# Tuning a minibinder against an arginine repressor

Target, an arginine repressor from Lactobacillaceae: MKREDRQTEILKIIRSQKISSITELRGVLAEREINVAMATLSRDLQSLRVGKIMDSETKVRYFAQQSIEKDPSDELLVEVRDEVTDVIVNDFIVVIRTVPYWTDSISDLIDRSDFPEVVSTLAGYDNMWVLTKGNQDATRFANRIRALMG

Starting binder, 74 residues: QERLPLSPERKERFIEFGFELVYALKEKLKNGELSRERLEQIFNALIETNFYRVFEPEEVERYKRMFEKILEEN

Co-folded model of the target and the binder:
């Protein structure tokens, strides 16, 4: 079974059932005739950005972040529309103003999206700085963000 | 006035970005792509609007001097 097909099955299981441990997940996969080593399964969960949350019944369960079937640009669109209030170009730097406390989320999405214009980011309280390769790169990146704002 | 409560890891990120920015400013000044005036405005903005919100004033002055030393070296 291809890695991609296996990971699709993992997400289906996690989304349809309360899975509390990697051992439990391996058992459910085995019931579906998918046999995977524990190390492989652990790497799959990391690749899928599967996390753990506390159920209201004091039980930990796995949940999938919205990343496996979505382009990172789709996640960025949602975050930008909801949280970005201004985009300022300052030579080769783009300053993105946000509602407070949301800068880390947007910064992480930008870093994971591999924009060719971006060298580095800094997440402040209500603003983040995007260091770009040059003035044209800053303008291009700012226009990408402004387009997402709608 | 209001300080941003950051983990040590996130504070280290500010320091790393500061070096990245300062080296980029130095290169662009050297290449004629940035005026001294614009470099100072950008550098001061980083210090005033971000570093003072994260670090104690004494710490900010130490980092500022480190960055300034890099900007002076040619």
């Amino acid at each position: 079974m291809k890695r991609e097909d296996r990971q699709t099955e993992i997400l289906k299981i996690i989304r349809s059932q309360k899975i509390s441990s990697i051992t439990e997940l391996r058992g459910v996969l085995a019931e579906r005739e998918i046999n995977v080593a524990m190390a492989t399964l652990s790497r799959d969960l990391q690749s899928l950005r599967v996390g753990k949350i506390m159920d209201s019944e004091t039980k930990v369960r796995y949940f999938a972040q919205q990343s496996i079937e979505k382009d990172p640009s789709d996640e960025l669109l949602v975050e930008v529309r909801d949280e970005v209030t201004d985009v300022i170009v300052n030579d080769f730097i783009v300053v993105i103003r946000t509602v407070p406390y949301w800068t880390d989320s947007i910064s992480d999405l930008i870093d994971r999206s591999d924009f060719p214009e971006v060298v580095s980011t800094l997440a402040g309280y209500d603003n983040m700085w995007v260091l770009t390769k040059g003035n044209q790169d800053a303008t291009r990146f700012a226009n990408r963000i402004r387009a997402l704002m709608g | 006035q209001e300080r941003l409560p950051l983990s040590p890891e996130r504070k280290e990120r500010f320091i790393e970005f500061g070096f990245e920015l300062v080296y980029a400013l130095k290169e662009k000044l050297k290449n004629g792509e940035l005026s001294r005036e614009r470099l100072e405005q950008i550098f001061n903005a980083l210090i005033e609007t971000n570093f003072y919100r994260v670090f104690e004033p004494e710490e900010v002055e130490r980092y500022k001097r480190m960055f300034e030393k890099i900007l002076e070296e040619n």

The target site centered on strand residues S120, T121, L122, W129 and L131, flanked by loops carrying D91 and F92 on one side and G124 and Y125 on the other. The binder met it with two helices and nearby loops. All structures and binding outcomes here were computed, not measured.

Each candidate was built on the baseline, meaning the best design up to that point, and compared with it. Mutations are always in the binder, and the residues they contact belong to the target.

## Candidate 1: L4Q

L4, in the binder's N-terminal loop, lay against target G124 and Y125. Glutamine there underperformed badly in silico. Q4 only grazed Y125, and binder R13 lost its hydrogen bond to target S120. A polar amide probably made a poor cover for the tyrosine ring.

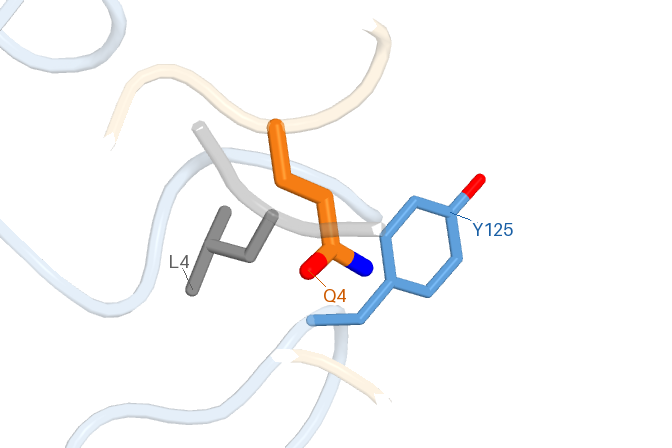
L4Q near target Y125, with the old side chain gray, the new one orange and target residues blue. The close-ups each come from a single predicted structure, whose polar contacts are dashed; the text goes by what most predictions agree on, which may be fewer bonds.

## Candidate 2: R38S+I42R

In helix 2, R38 formed a salt bridge with target D91 and a hydrogen bond with N90, while I42 rested on D91. The pair underperformed by a wide margin in silico and yielded no reliable pose. Serine is too short to replace that salt bridge, and R42 apparently did not compensate, though either mutation could have been responsible.

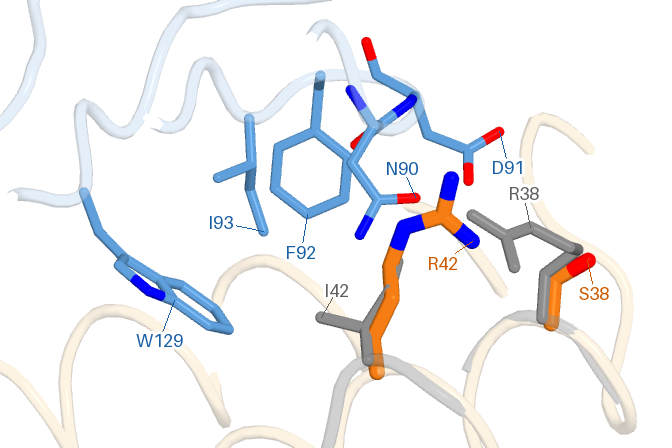
R38S+I42R overlaid on the baseline pose, near target N90, D91 and W129.

## Candidate 3: L34I

L34, in the loop between the helices, leaned on target D91. Its isomer underperformed in silico. I34 scarcely reached D91, and binder I42 lost contact with it too. Branching closer to the backbone may have spoiled the local fit.

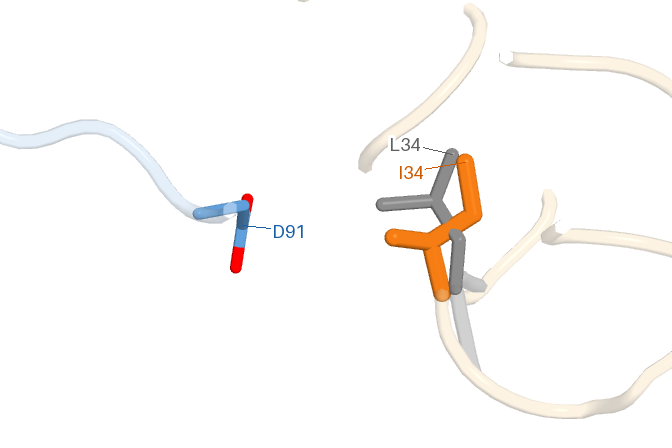
L34I beside target D91.

## Candidate 4: A45V

A45 in helix 2 sat against target W129. With valine, the design fell far below the baseline in silico, and no dependable pose emerged. Valine's β-branch may have crowded the indole or strained the helix, but there were no contacts to check this against.

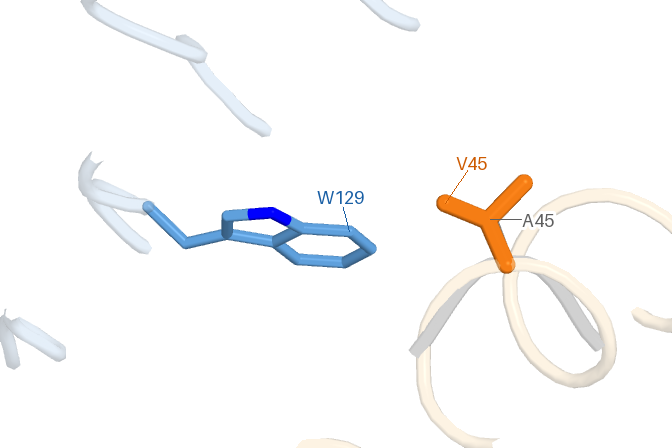
A45V overlaid on the baseline pose, beside target W129.

## Candidate 5: L21K

L21 in helix 1 touched target F92, I93 and W129. Lysine underperformed severely in silico, and the binder could not be placed with confidence. The likely cost was burying a charge among hydrophobic side chains.

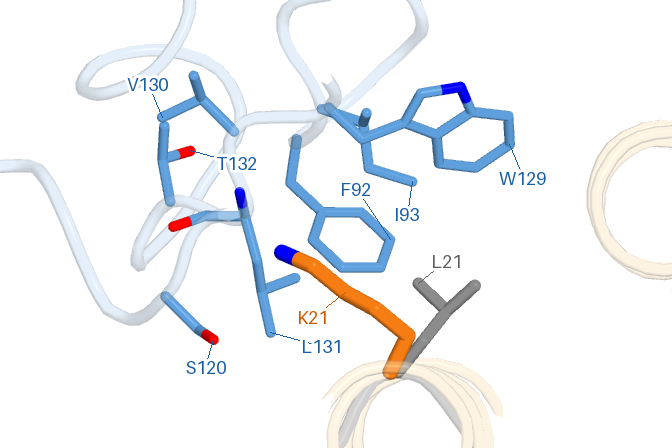
L21K overlaid on the baseline pose, near target F92, I93, W129 and L131.

## Candidate 6: L21I+L25Y

This candidate changed L21, with its F92, I93 and W129 contacts, along with L25, one turn away against target F92. It underperformed in silico. I21 kept I93 and W129 but lost F92, while Y25 touched F92 and I93. Binder R13 and F17 both lost target S120, so the reshaped patch may have shifted helix 1. Neither mutation was tested alone.

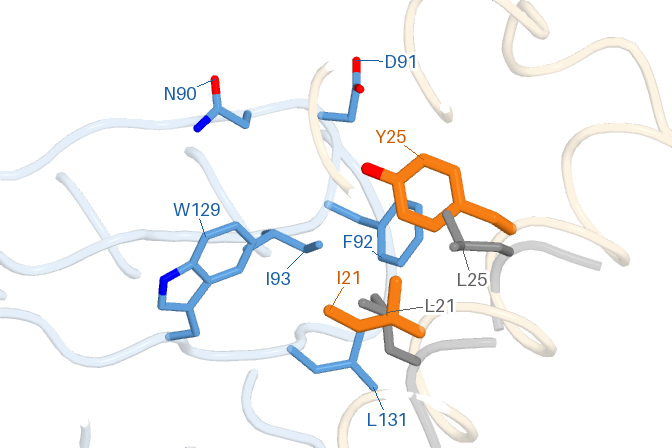
L21I+L25Y near target F92, I93 and W129.

## Candidate 7: L4N

Asparagine replaced the leucine covering target G124 and Y125. In silico, it underperformed. N4 made no lasting target contact, and binder R13 traded its hydrogen bonds to S120 and T121 for a salt bridge with D111. As with glutamine, lost nonpolar coverage was the likely problem.

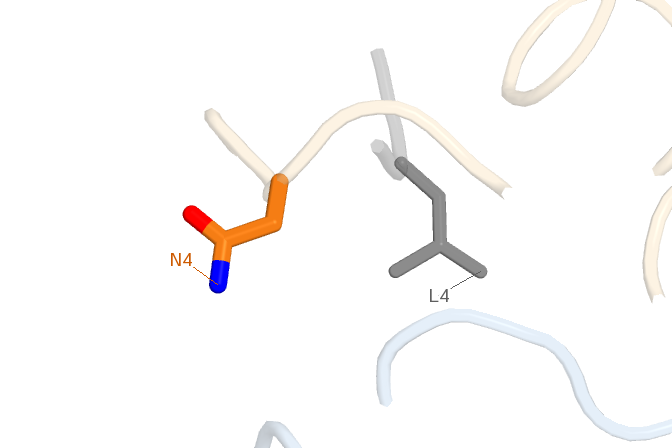
L4N, with no target residue close enough to be drawn.

## Candidate 8: N50S

N50 in helix 2 only brushed target G124, N127 and W129. Serine underperformed heavily in silico. S50 had faint contacts with L122 and W129, and binder I42 lost target D91. A shorter side chain may have left a gap, though these modest changes did not explain so large a drop.

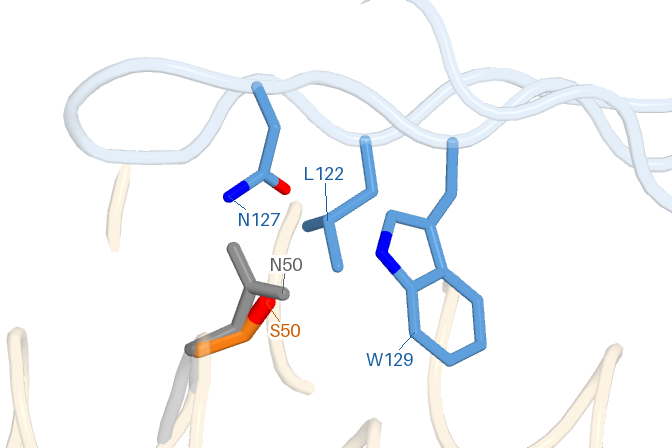
N50S near target L122, N127 and W129.

## Candidate 9: F14W+N50Q

F14 in helix 1 rested on target L122, and N50 had only its light contacts around G124, N127 and W129. Enlarging both roughly matched the baseline in silico, and neither mutation was kept. W14 added G124, while Q50 settled against L122 and W129 and hydrogen-bonded to N127. The effects could have been small, or could have canceled.

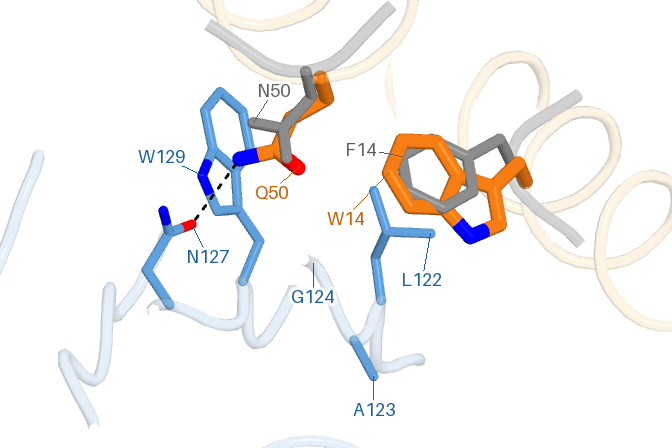
F14W+N50Q near target L122, G124, N127 and W129.

## Candidate 10: L46F

L46 in helix 2 touched target W129. Phenylalanine outperformed it in silico and entered the baseline. F46 spanned both L122 and W129, and binder R53 gained a salt bridge with target D126. The larger ring probably filled the hydrophobic center better, enough to offset binder L21 losing F92 and W129.

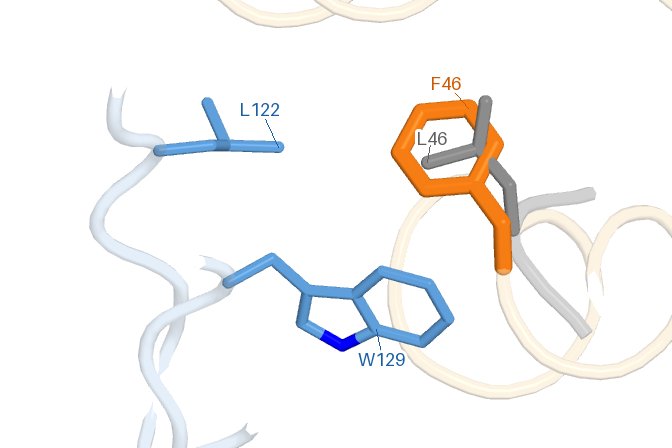
L46F against target L122 and W129.

## Candidate 11: A24M+F46L

A24 in helix 1 faced target F92 and L131, while F46 bridged L122 and W129. The combination underperformed in silico, so F46 stayed. M24 added K133, but L46 no longer reached L122, and binder R13 and E20 lost their hydrogen bonds to target S120. Undoing L46F could account for the decline, leaving methionine's own effect unclear.

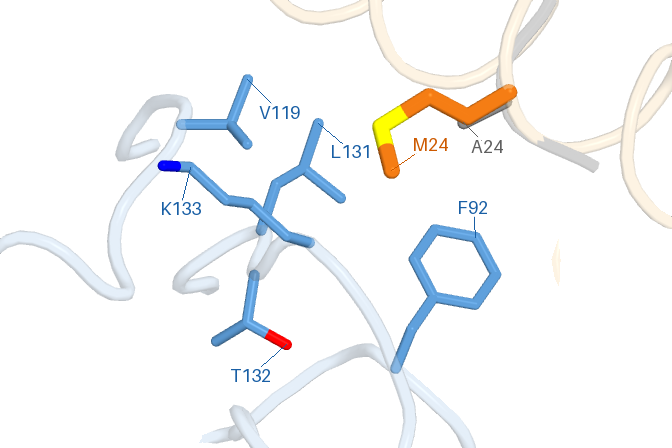
A24M near target F92, L131 and K133.

## Candidate 12: K28P+N50D

K28 in helix 1 lay along target F92 and hydrogen-bonded to the K133 backbone, while N50 skimmed L122, G124, N127 and W129. Together, the mutations underperformed sharply in silico. P28 lost the hydrogen bond and most of the F92 contact. D50 touched G124 and hydrogen-bonded to N127 and the Y125 backbone. Proline may have distorted the helix, and partly burying a carboxylate may also have hurt.

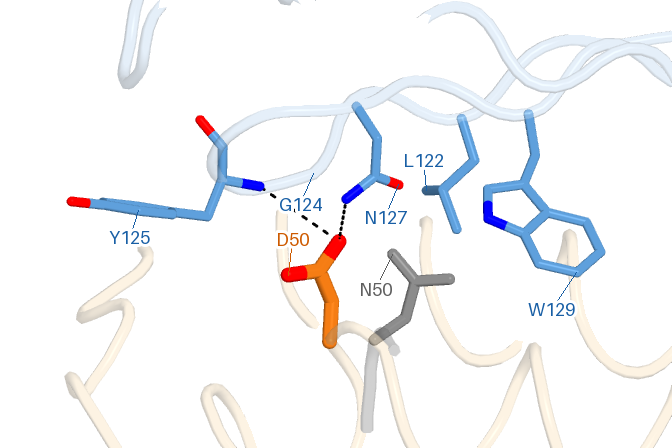
N50D near target G124, Y125 and N127.

## Candidate 13: K28L

Here only K28 changed, the residue touching target F92 and the K133 backbone. Leucine also underperformed by a large margin in silico. L28 kept F92 but could not make the hydrogen bond. Since leucine suits helices well, the result suggested that lysine's amino group mattered.

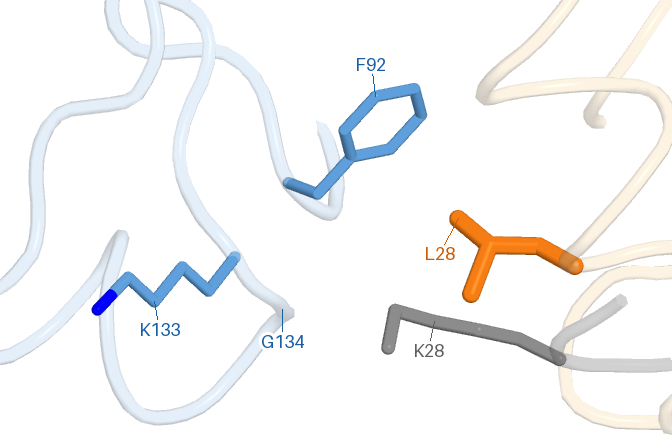
K28L near target F92, K133 and G134.

## Candidate 14: N50M

Methionine replaced the asparagine that lightly touched target L122, G124, N127 and W129. This candidate outperformed the baseline in silico and took its place. M50 made firm contact with L122, G124 and W129. A long, flexible, nonpolar side chain probably filled space that asparagine and serine left open, without the desolvation cost of glutamine or aspartate.

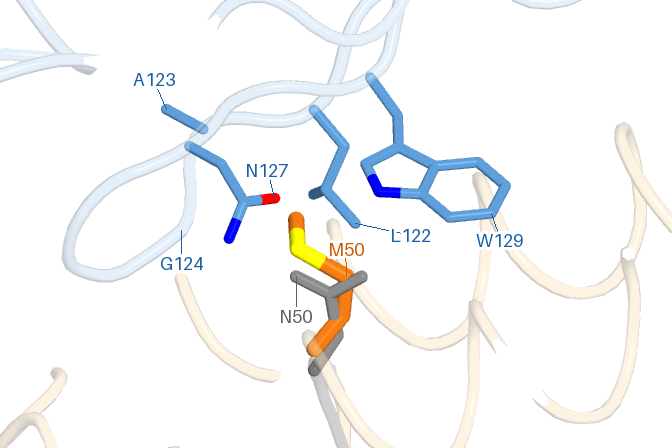
N50M near target L122, G124 and W129.

## Candidate 15: L4F+A45R

In this baseline, L4 touched target Y101, G124 and Y125, and A45 sat against W129. The pair outperformed it in silico, and both mutations were carried forward. F4 and R45 kept the same partners, while binder E2 gained contact with target Y125. Phenylalanine may suit the two tyrosines, and arginine, lacking valine's β-branch, can lie along an indole. Neither could be credited individually.

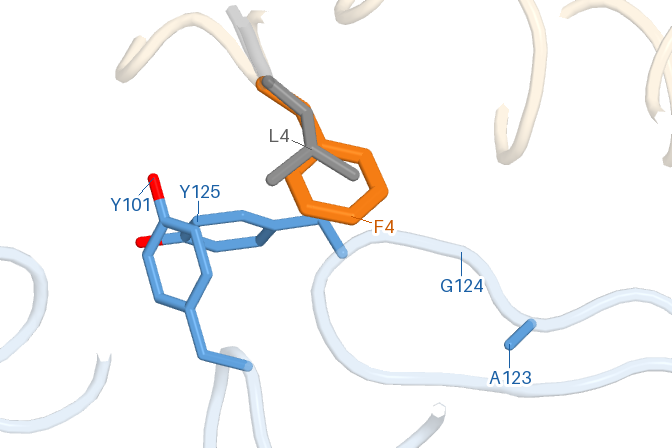
L4F near target Y101, G124 and Y125.

## Candidate 16: F14W

F14, still against target L122, was now mutated on its own. Tryptophan underperformed in silico and was dropped. W14 added G124, and binder R53 gained a salt bridge with target D126, so the contacts did not explain the loss. The indole may have been too bulky with F46 and M50 also on L122, residues that candidate 9 lacked.

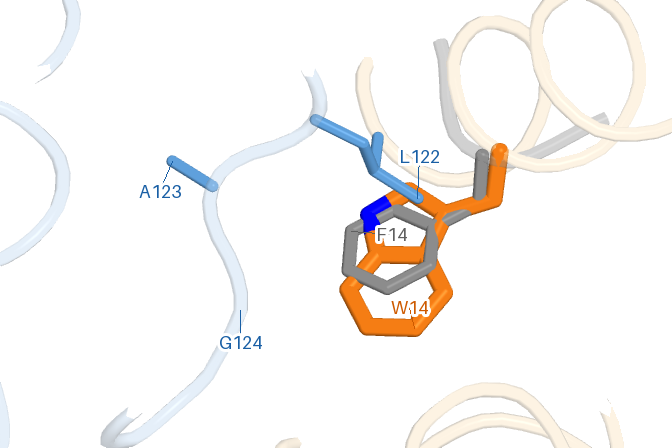
F14W near target L122, A123 and G124.

## What this target wants from a binder

The best design was candidate 15, carrying L4F+A45R+L46F+N50M. It far outperformed the starting binder in silico and had a confidently predicted interface.

Final binder: QERFPLSPERKERFIEFGFELVYALKEKLKNGELSRERLEQIFNRFIETMFYRVFEPEEVERYKRMFEKILEEN

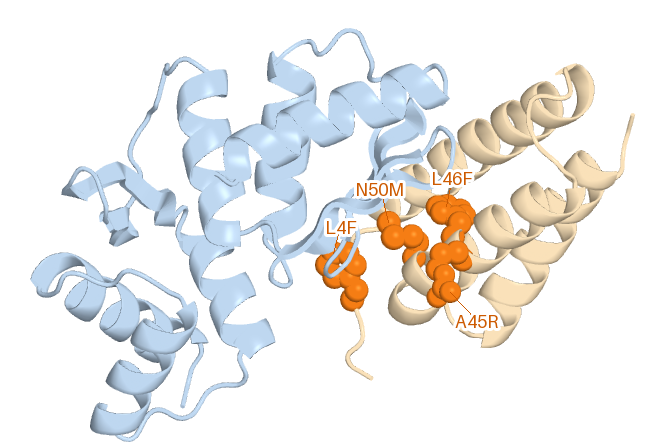
The final complex, with the target pale blue, the binder pale orange and side chains that differ from the start shown as orange spheres.

The predictions favored thorough hydrophobic coverage of target L122 and W129. Binder F14 and F17 supplied it from helix 1, and F46 and M50 from helix 2, the last two each improving predicted binding as single mutations. Binder L21, A24 and L25 extended the nonpolar surface over target I93 and F92. At binder position 4, leucine or phenylalanine suited the target's Y101, G124 and Y125 patch, and at 45, alanine or arginine was accommodated beside W129.

Around that center, the best model kept specific polar links. Binder K28 bonded to the target K133 backbone, R13 and E20 bonded to S120, and R10, R38 and E2 formed salt bridges with target D104, D91 and R43, respectively. Of these, only K28 was tested alone, and the predictions strongly preferred it to leucine.

The predictions disfavored polar amides at binder position 4, lysine at 21, serine at 50, β-branched residues at 34 and 45, and tryptophan at 14 once the center was filled. Extra contacts alone did not guarantee better predicted binding, so the favored approach was to fill the hydrophobic gaps while preserving the polar links around them.